# Mutating a nanobody against a tetratricopeptide repeat protein

The starting design was a 119-residue nanobody (VHH) modelled against a tetratricopeptide repeat-containing protein from Alphaproteobacteria, possibly a single domain of it.

Target: MRKAADILYLLSTYAIKGQFVEKALIYSQSGHHLFPQDTRLLETYVFSLLLNGNYEKAEEVLKSTDIRSQNLDFLRLRLSMILKKTTEEKTQLARMYLST

Starting nanobody: QVQLVESGGGLVQAGGSLRLSCAASGYSISFFNVGWYRQAPGKERELVAGISAAGGSTYYADSVKGRFTISRDNAKNTVYLQMNSLKPEDTAVYYCAATFFFLPFLDYWGQGTQVTVSS

Computed backbone of the complex, before any changes:
């Protein structure tokens, strides 16, 4: 069980490094659902949601957890700033974030 | 591909100033802790200045404190190093490096920019 959590975490983080943001979400979502107490997987899942523009789902996930960490606090702050923006601003942010 | 591209280096007289830029592509620079490193010939690479993703906290090596300022411009996806009161001992290749705030083993490095300070 711990080995599977580590594998899913590493797969998602290397997908993030390589800009395979859809795969990062698949691995981290599966990881979080299988290992809901693993803070690394929750952090990676929320970040992968942000990378994919799934801001409302990211907020839902953050509100549903009682896990606390400095990384989650950073993600909460960034998400709250994003959610105050208009739809057009949110779209531009997602495009700018993924531009290469 | 995620890339970090340094620019702004060059030859400058002692006492002068330069502003280095580290332009990022691929991801928002706001998700990174960013550090400026330098390596002089025959010396080990050293961390000169850093800026955190969270809160924008800064770090400076004692040898540059008060003379160098690191800053971030998220709209331009760029981190800057303002280098004032330059000394010949500041001569080095300057590199920027970016590490995801919560993924410390995922980092990116630029290719470097030469700074030469003449007396």
């Amino acid at each position: 069980m711990r080995k599977a959590a580590d594998i899913l975490y590493l797969l998602s983080t290397y997908a993030i490094k390589g800009q395979f943001v859809e795969k990062a979400l698949i691995y981290s979502q599966s990881g979080h659902h299988l290992f809901p107490q693993d803070t690394r997987l929750l952090e990676t899942y929320v970040f992968s949601l942000l990378l994919n523009g799934n801001y409302e789902k990211a907020e839902e996930v953050l509100k549903s957890t009682d896990i606390r960490s400095q990384n989650l606090d950073f993600l909460r702050l960034r998400l709250s700033m994003i959610l105050k923006k208009t739809t057009e601003e949110k779209t531009q942010l997602a495009r700018m974030y993924l531009s290469t | 591909q995620v890339q970090l591209v340094e620019s702004g280096g060059g030859l400058v007289q002692a006492g002068g100033s330069l502003r280095l830029s580290c332009a990022a592509s691929g991801y928002s620079i706001s998700f990174f802790n960013v550090g400026w490193y330098r390596q002089a010939p025959g010396k080990e690479r050293e961390l000169v200045a850093g800026i955190s993703a969270a809160g924008g906290s800064t770090y400076y090596a004692d040898s540059v404190k008060g003379r160098f300022t690191i800053s971030r411009d998220n709209a331009k996806n760029t981190v800057y190093l303002q280098m004032n009161s330059l000394k010949p001992e500041d001569t080095a290749v300057y590199y920027c490096a970016a590490t995801f705030f919560f993924l410390p083993f995922l980092d990116y490095w630029g290719q470097g920019t030469q700074v030469t300070v003449s007396s």

All structures and binding effects here came from calculation, not experiment. Numbering runs sequentially along each chain and follows no antibody scheme.

The nanobody lay across a largely helical surface. In CDR1, Y27 and F31 reached toward target Y97, while in CDR2, A53 and A54 rested on target F74. CDR3 spread a hydrophobic stretch, F100, F101, F102, L103, F105 and L106, over target residues including Y9, T13, I16, F47 and F74. Hydrogen bonds linked the nanobody to target I16, K17, Q19, R78 and S99.

Each mutant was made from, and compared with, the best design so far, called the reference.

## 1. F31S

Nanobody F31 packed against target F47, R78 and Y97. Replacing it with serine was predicted to destabilize the complex severely. No reliable binding mode emerged, probably because a small polar side chain could not fill the space between these large residues.

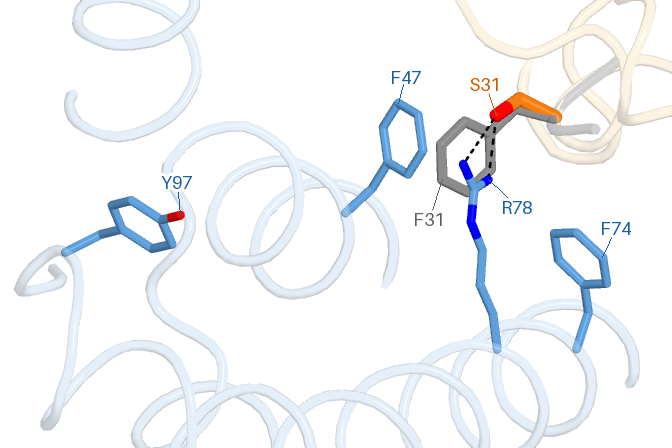
F31S beside target F47, F74, R78 and Y97, with the old side chain gray, the new one orange and target residues blue. Only one of the repeated predictions is pictured each time, with dashes for its possible hydrogen bonds; only those that persist from model to model count as bonds in the text.

## 2. F31V and Y108R

Valine replaced the same ring, and arginine replaced nanobody Y108, which packed on target K17 and hydrogen-bonded to its backbone. The mutant scored far below the reference and could not be placed with confidence. Valine may have been too short, or arginine repelled by the lysine; the pair did not separate these effects.

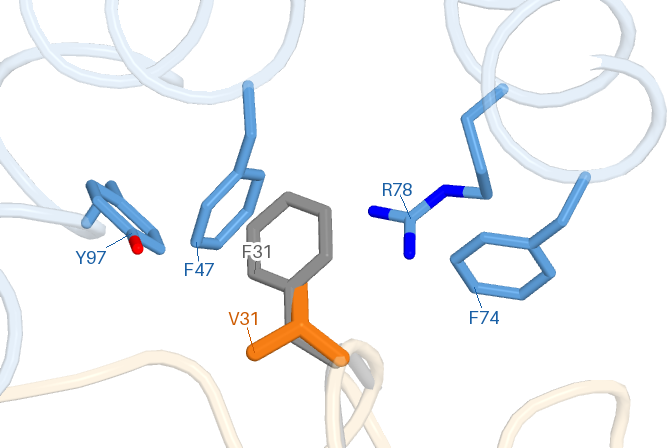
F31V, laid onto the reference pose, with target F47, F74, R78 and Y97.

## 3. F102K

Nanobody F102 lay against target E43, T44, F47 and N71. Lysine here was predicted to be strongly destabilizing, and the mutant's position was uncertain. Although target E43 offered an opposite charge, the site apparently needed the ring's broad nonpolar surface more.

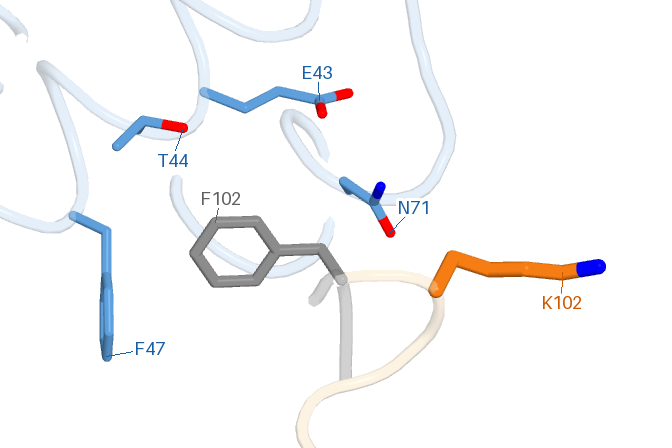
F102K, superposed on the reference pose, with target E43, T44, F47 and N71.

## 4. Y27K and F102L

This mutant put leucine at 102 and lysine in place of nanobody Y27, which touched target I16, Q19, L51 and Y97 and hydrogen-bonded to the I16 backbone. It scored below the reference, again without a dependable structure. Two aromatic rings had gone at once, and either loss could have been responsible.

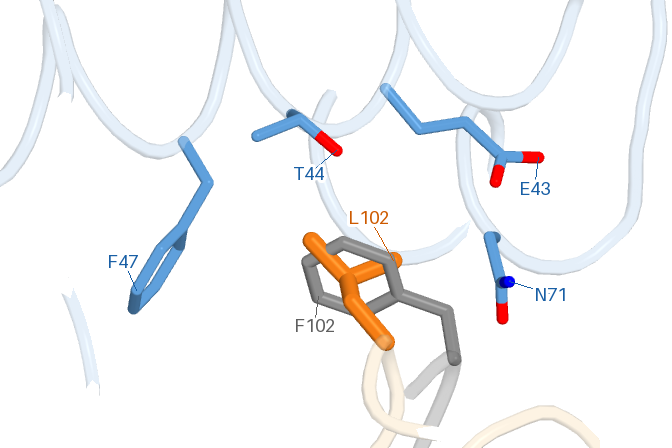
F102L with target E43, T44, F47 and N71.

## 5. A54L

In CDR2, A54 touched only target F74. Lengthening it to leucine was predicted to stabilize the complex. The leucine kept that contact and also reached target Q70, so it probably covered nonpolar surface that a methyl group had left open. This mutant became the reference.

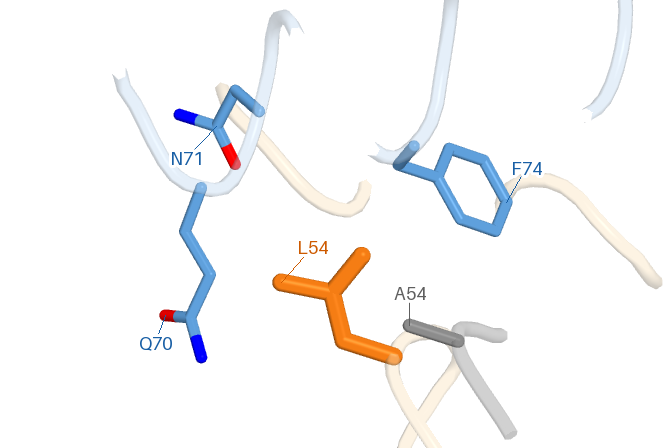
A54L with target Q70, N71 and F74.

## 6. F31L

In the new reference, nanobody F31 contacted target F47, F74, R78 and Y97. The leucine mutant scored far lower. Of those partners it kept only F47, and nanobody Y27, F101 and F102 lost their contacts with target Y97, F47 and T44, respectively. Hydrophobicity alone seemed insufficient: the site appeared to need the reach and flat face of a ring.

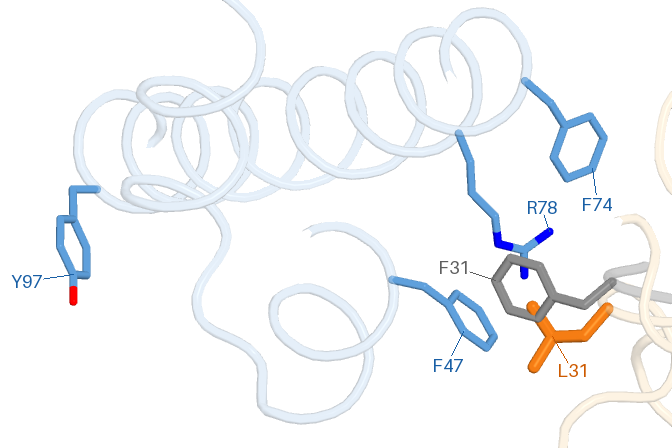
F31L among target F47, F74, R78 and Y97.

## 7. D107W

Nanobody D107 hydrogen-bonded through its backbone to target K17. With tryptophan in its place, the design scored above the reference. Yet the new residue only grazed K17, and nanobody Y27 lost its contact with target Y97, so the contacts did not explain the gain. D107W was carried forward alongside A54L.

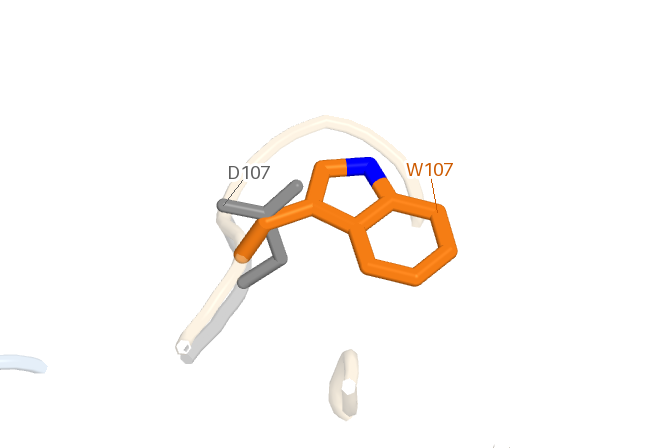
D107W, with no target residue near enough to be drawn.

## 8. L106S

Nanobody L106 rested on target T13, Y14 and K17. A large destabilization was predicted when it became serine. The serine still touched K17 and hydrogen-bonded to it, but no longer reached T13 or Y14, and nanobody F105 came away from target Y9. An exposed hydrogen bond, competing with water, was probably a poor exchange for leucine's packing.

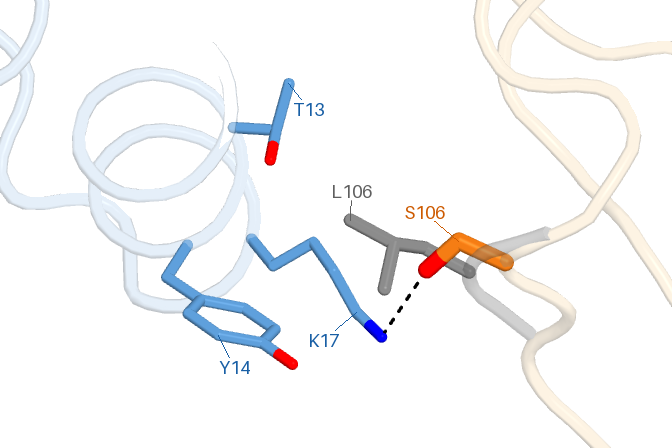
L106S with target T13, Y14 and K17.

## 9. G26E

The backbone of nanobody G26 hydrogen-bonded to target Q19. Introducing glutamate gave a mutant that scored far below the reference. The new residue both packed on Q19 and hydrogen-bonded to it, so the contacts offered no clear cause. Glycine permits backbone angles that strain other residues, and CDR1 may have depended on that freedom.

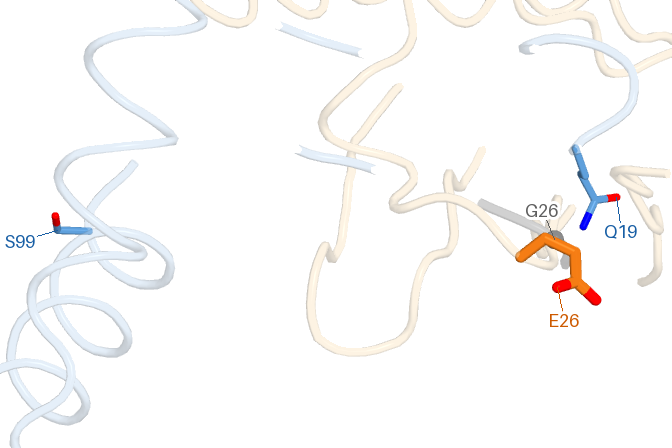
G26E near target Q19 and S99.

## 10. G26V and L103F

Here valine replaced that glycine, and phenylalanine replaced nanobody L103, which packed on target Y9 and T13. Together they were predicted to destabilize the complex greatly.

V26 touched target Q19 without the hydrogen bond. F103 left target Y9 and lay against T13, I16, T44 and F47, while nanobody F101 lost target F47 and L75. The added ring may have crowded its neighbours, but losing the glycine could also have accounted for the result.

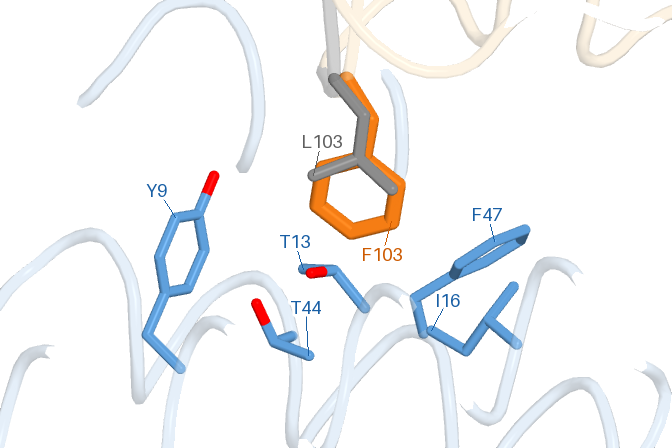
L103F with target Y9, T13, I16, T44 and F47.

## 11. G26S and F31I

Serine replaced nanobody G26 beside target Q19, and isoleucine replaced F31, then touching target F47, R78 and Y97. The pair scored well below the reference, a large drop.

S26 hydrogen-bonded to target Q19 and the Y97 backbone, but I31 retained only F47 and R78, and nanobody Y27 stopped packing on target I16. Both positions had fared poorly in single mutants, so neither mutation could be blamed alone.

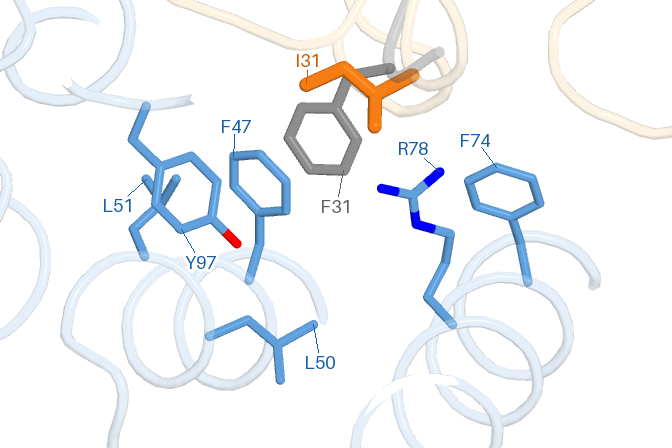
F31I with target F47, L50, L51, F74, R78 and Y97.

## 12. Y108F

This mutation removed only the hydroxyl from nanobody Y108, the residue hydrogen-bonded to the backbone of target K17. It was predicted to destabilize the complex. The ring still packed on K17, but the hydrogen bond was gone, suggesting that this bond had helped secure the end of CDR3.

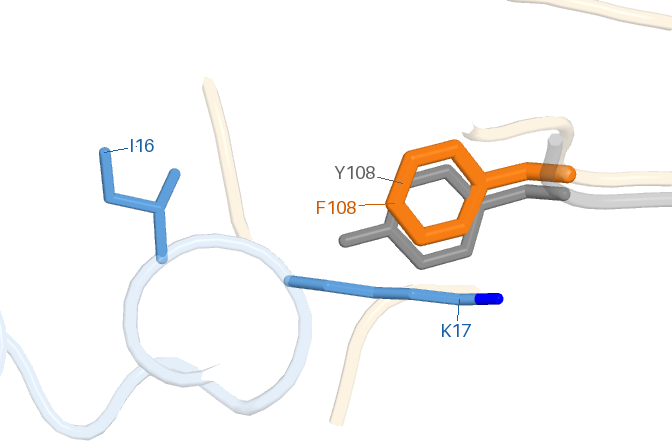
Y108F next to target I16 and K17.

## 13. F32L and L54V

Nanobody F32, which had no consistent target contact, became leucine, and L54, by now touching only target F74, became valine. The double mutant scored above the reference.

V54 stayed on F74, and L32 likewise made no steady contact. Nanobody Y27, S28 and F31 gained contacts with target Y97, S99 and F74, respectively, while F102 lost target E43. CDR1 may have settled more closely, though which mutation helped was unresolved. Both entered the reference.

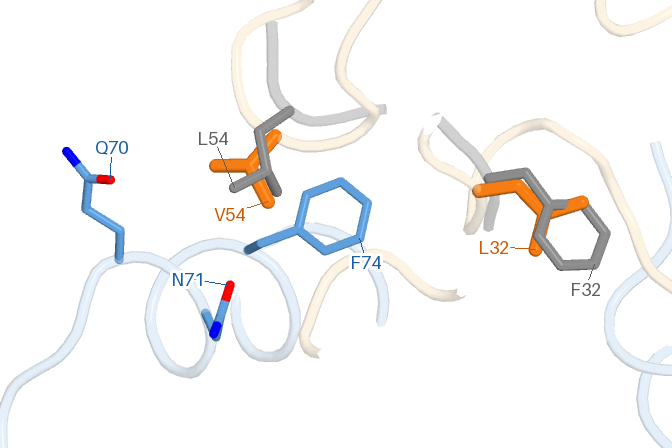
L54V and F32L, shown with target Q70, N71 and F74.

## 14. F31I and L106E

Nanobody F31, now against target F47, F74, R78 and L98, became isoleucine, and L106, on target T13, Y14 and K17, became glutamate. The prediction was a severe destabilization, with no trustworthy pose. Any attraction between glutamate and K17 apparently failed to offset the changes to two packing residues, whose separate costs were unknown.

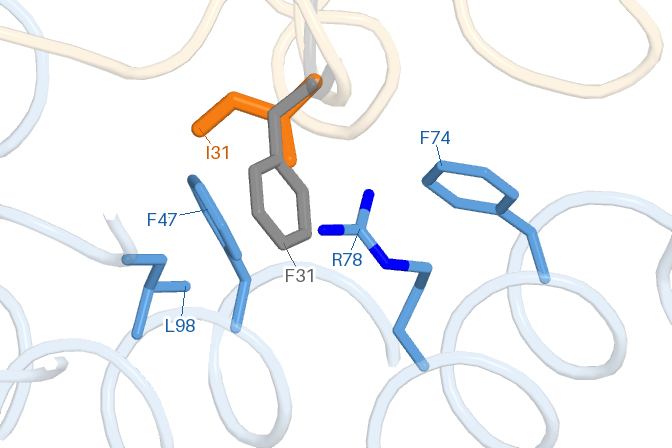
F31I, overlaid on the reference pose, with target F47, F74, R78 and L98.

## 15. L103T

Threonine replaced nanobody L103 over target Y9 and T13. This mutant scored far below the reference. T103 hydrogen-bonded to Y9 but lost the leucine's packing. Nanobody F102 picked up target T13 and I16, and CDR1 lost contact with target Y97, L98 and S99 at several points. The shorter, polar side chain probably let the interface shift from its better fit.

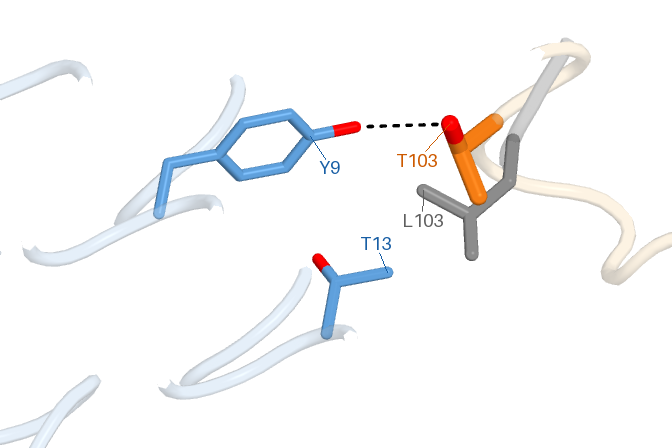
L103T with target Y9 and T13.

## 16. F31W

Tryptophan took the place of nanobody F31 among target F47, F74, R78 and L98. The mutation was predicted to stabilize the complex. W31 kept all these partners, added target L50 and hydrogen-bonded to the backbone of target L98. The indole probably filled the site more completely while supplying an NH donor that phenylalanine lacks. This became the reference.

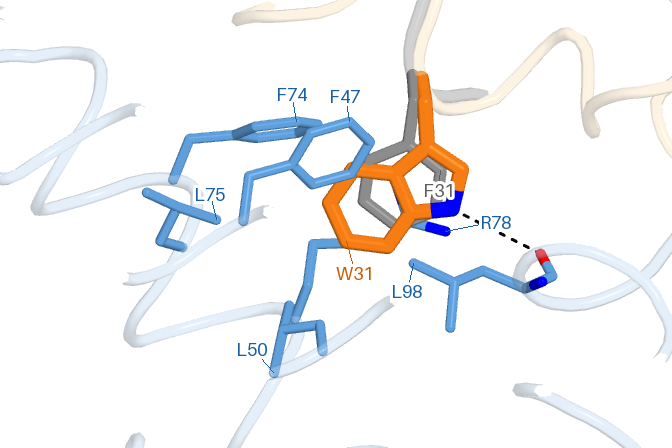
F31W among target F47, L50, F74, L75, R78 and L98.

## 17. V54P

Nanobody V54 packed on target F74. The proline mutant scored below the reference, despite preserving that contact. Farther away, nanobody F105 lost target Y9 and L10, and L106 lost T13, while W107 moved onto target T13, Y14 and K17. Proline's rigid backbone may have altered CDR2 and tilted the nanobody, though the local contacts did not establish this.

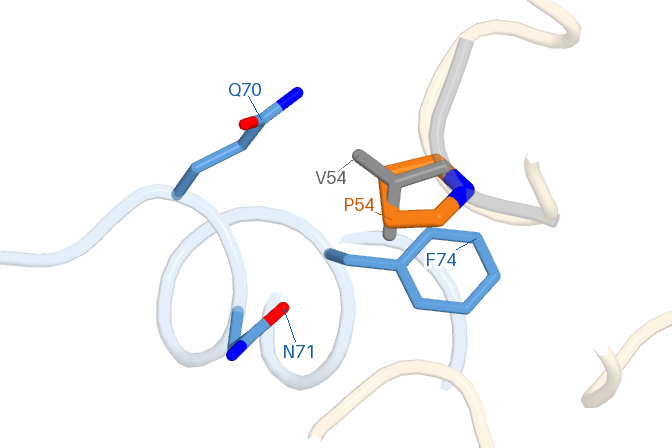
V54P with target Q70, N71 and F74.

## 18. F101L

Nanobody F101 contacted target F47, N71, F74 and L75. Leucine there was predicted to destabilize the complex markedly, by a large margin. It kept N71 and F74 but fell short of F47 and L75, and nanobody F102 lost target T44. Neighbours made new contacts, including W31 with target L75, but these apparently could not substitute for the ring.

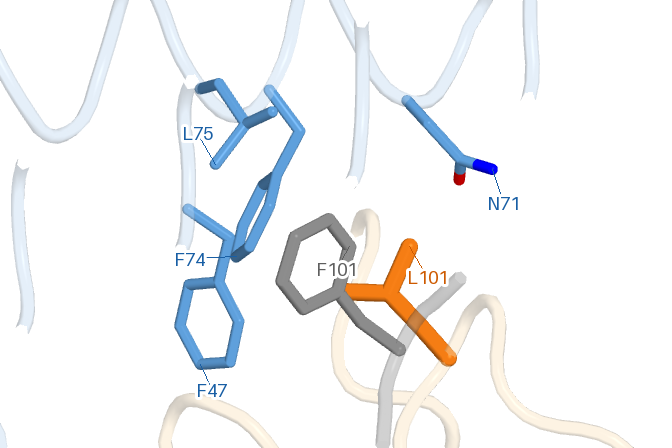
F101L with target F47, N71, F74 and L75.

## What the target favors

The best design was mutant 16, carrying F31W, F32L, A54V and D107W. It scored far above the starting design, and its interface was modelled with confidence.

Final nanobody: QVQLVESGGGLVQAGGSLRLSCAASGYSISWLNVGWYRQAPGKERELVAGISAVGGSTYYADSVKGRFTISRDNAKNTVYLQMNSLKPEDTAVYYCAATFFFLPFLWYWGQGTQVTVSS

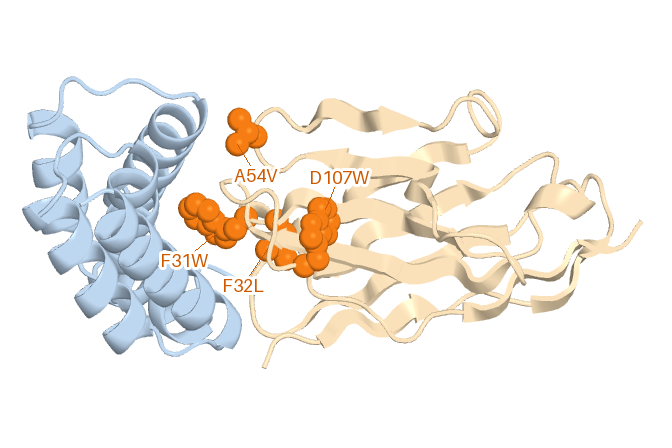
The final complex, with the target pale blue, the nanobody pale orange and side chains that differ from the start as orange spheres.

The predictions favor aromatic packing around target F47 and F74. Nanobody position 31 did best as tryptophan, which combined bulk with a hydrogen bond to the target backbone, and phenylalanine was preferred to leucine at 101 and to lysine at 102. Nanobody Y27 and F100 also lay in the interface, but neither was tested alone.

Around this core, the models favor leucine at nanobody 103 and 106, covering target Y9, T13 and Y14, tyrosine at 108 for the target K17 backbone, and glycine at 26. Position 54 suited a medium aliphatic side chain against target F74. W107 and L32 belonged to improved designs without clear contacts of their own, and L32 was never isolated.

The changes to avoid, by these predictions, are shrinking the central rings, placing proline at 54, replacing G26, and trading hydrophobic packing for polar or charged side chains, even when the exchange adds a hydrogen bond.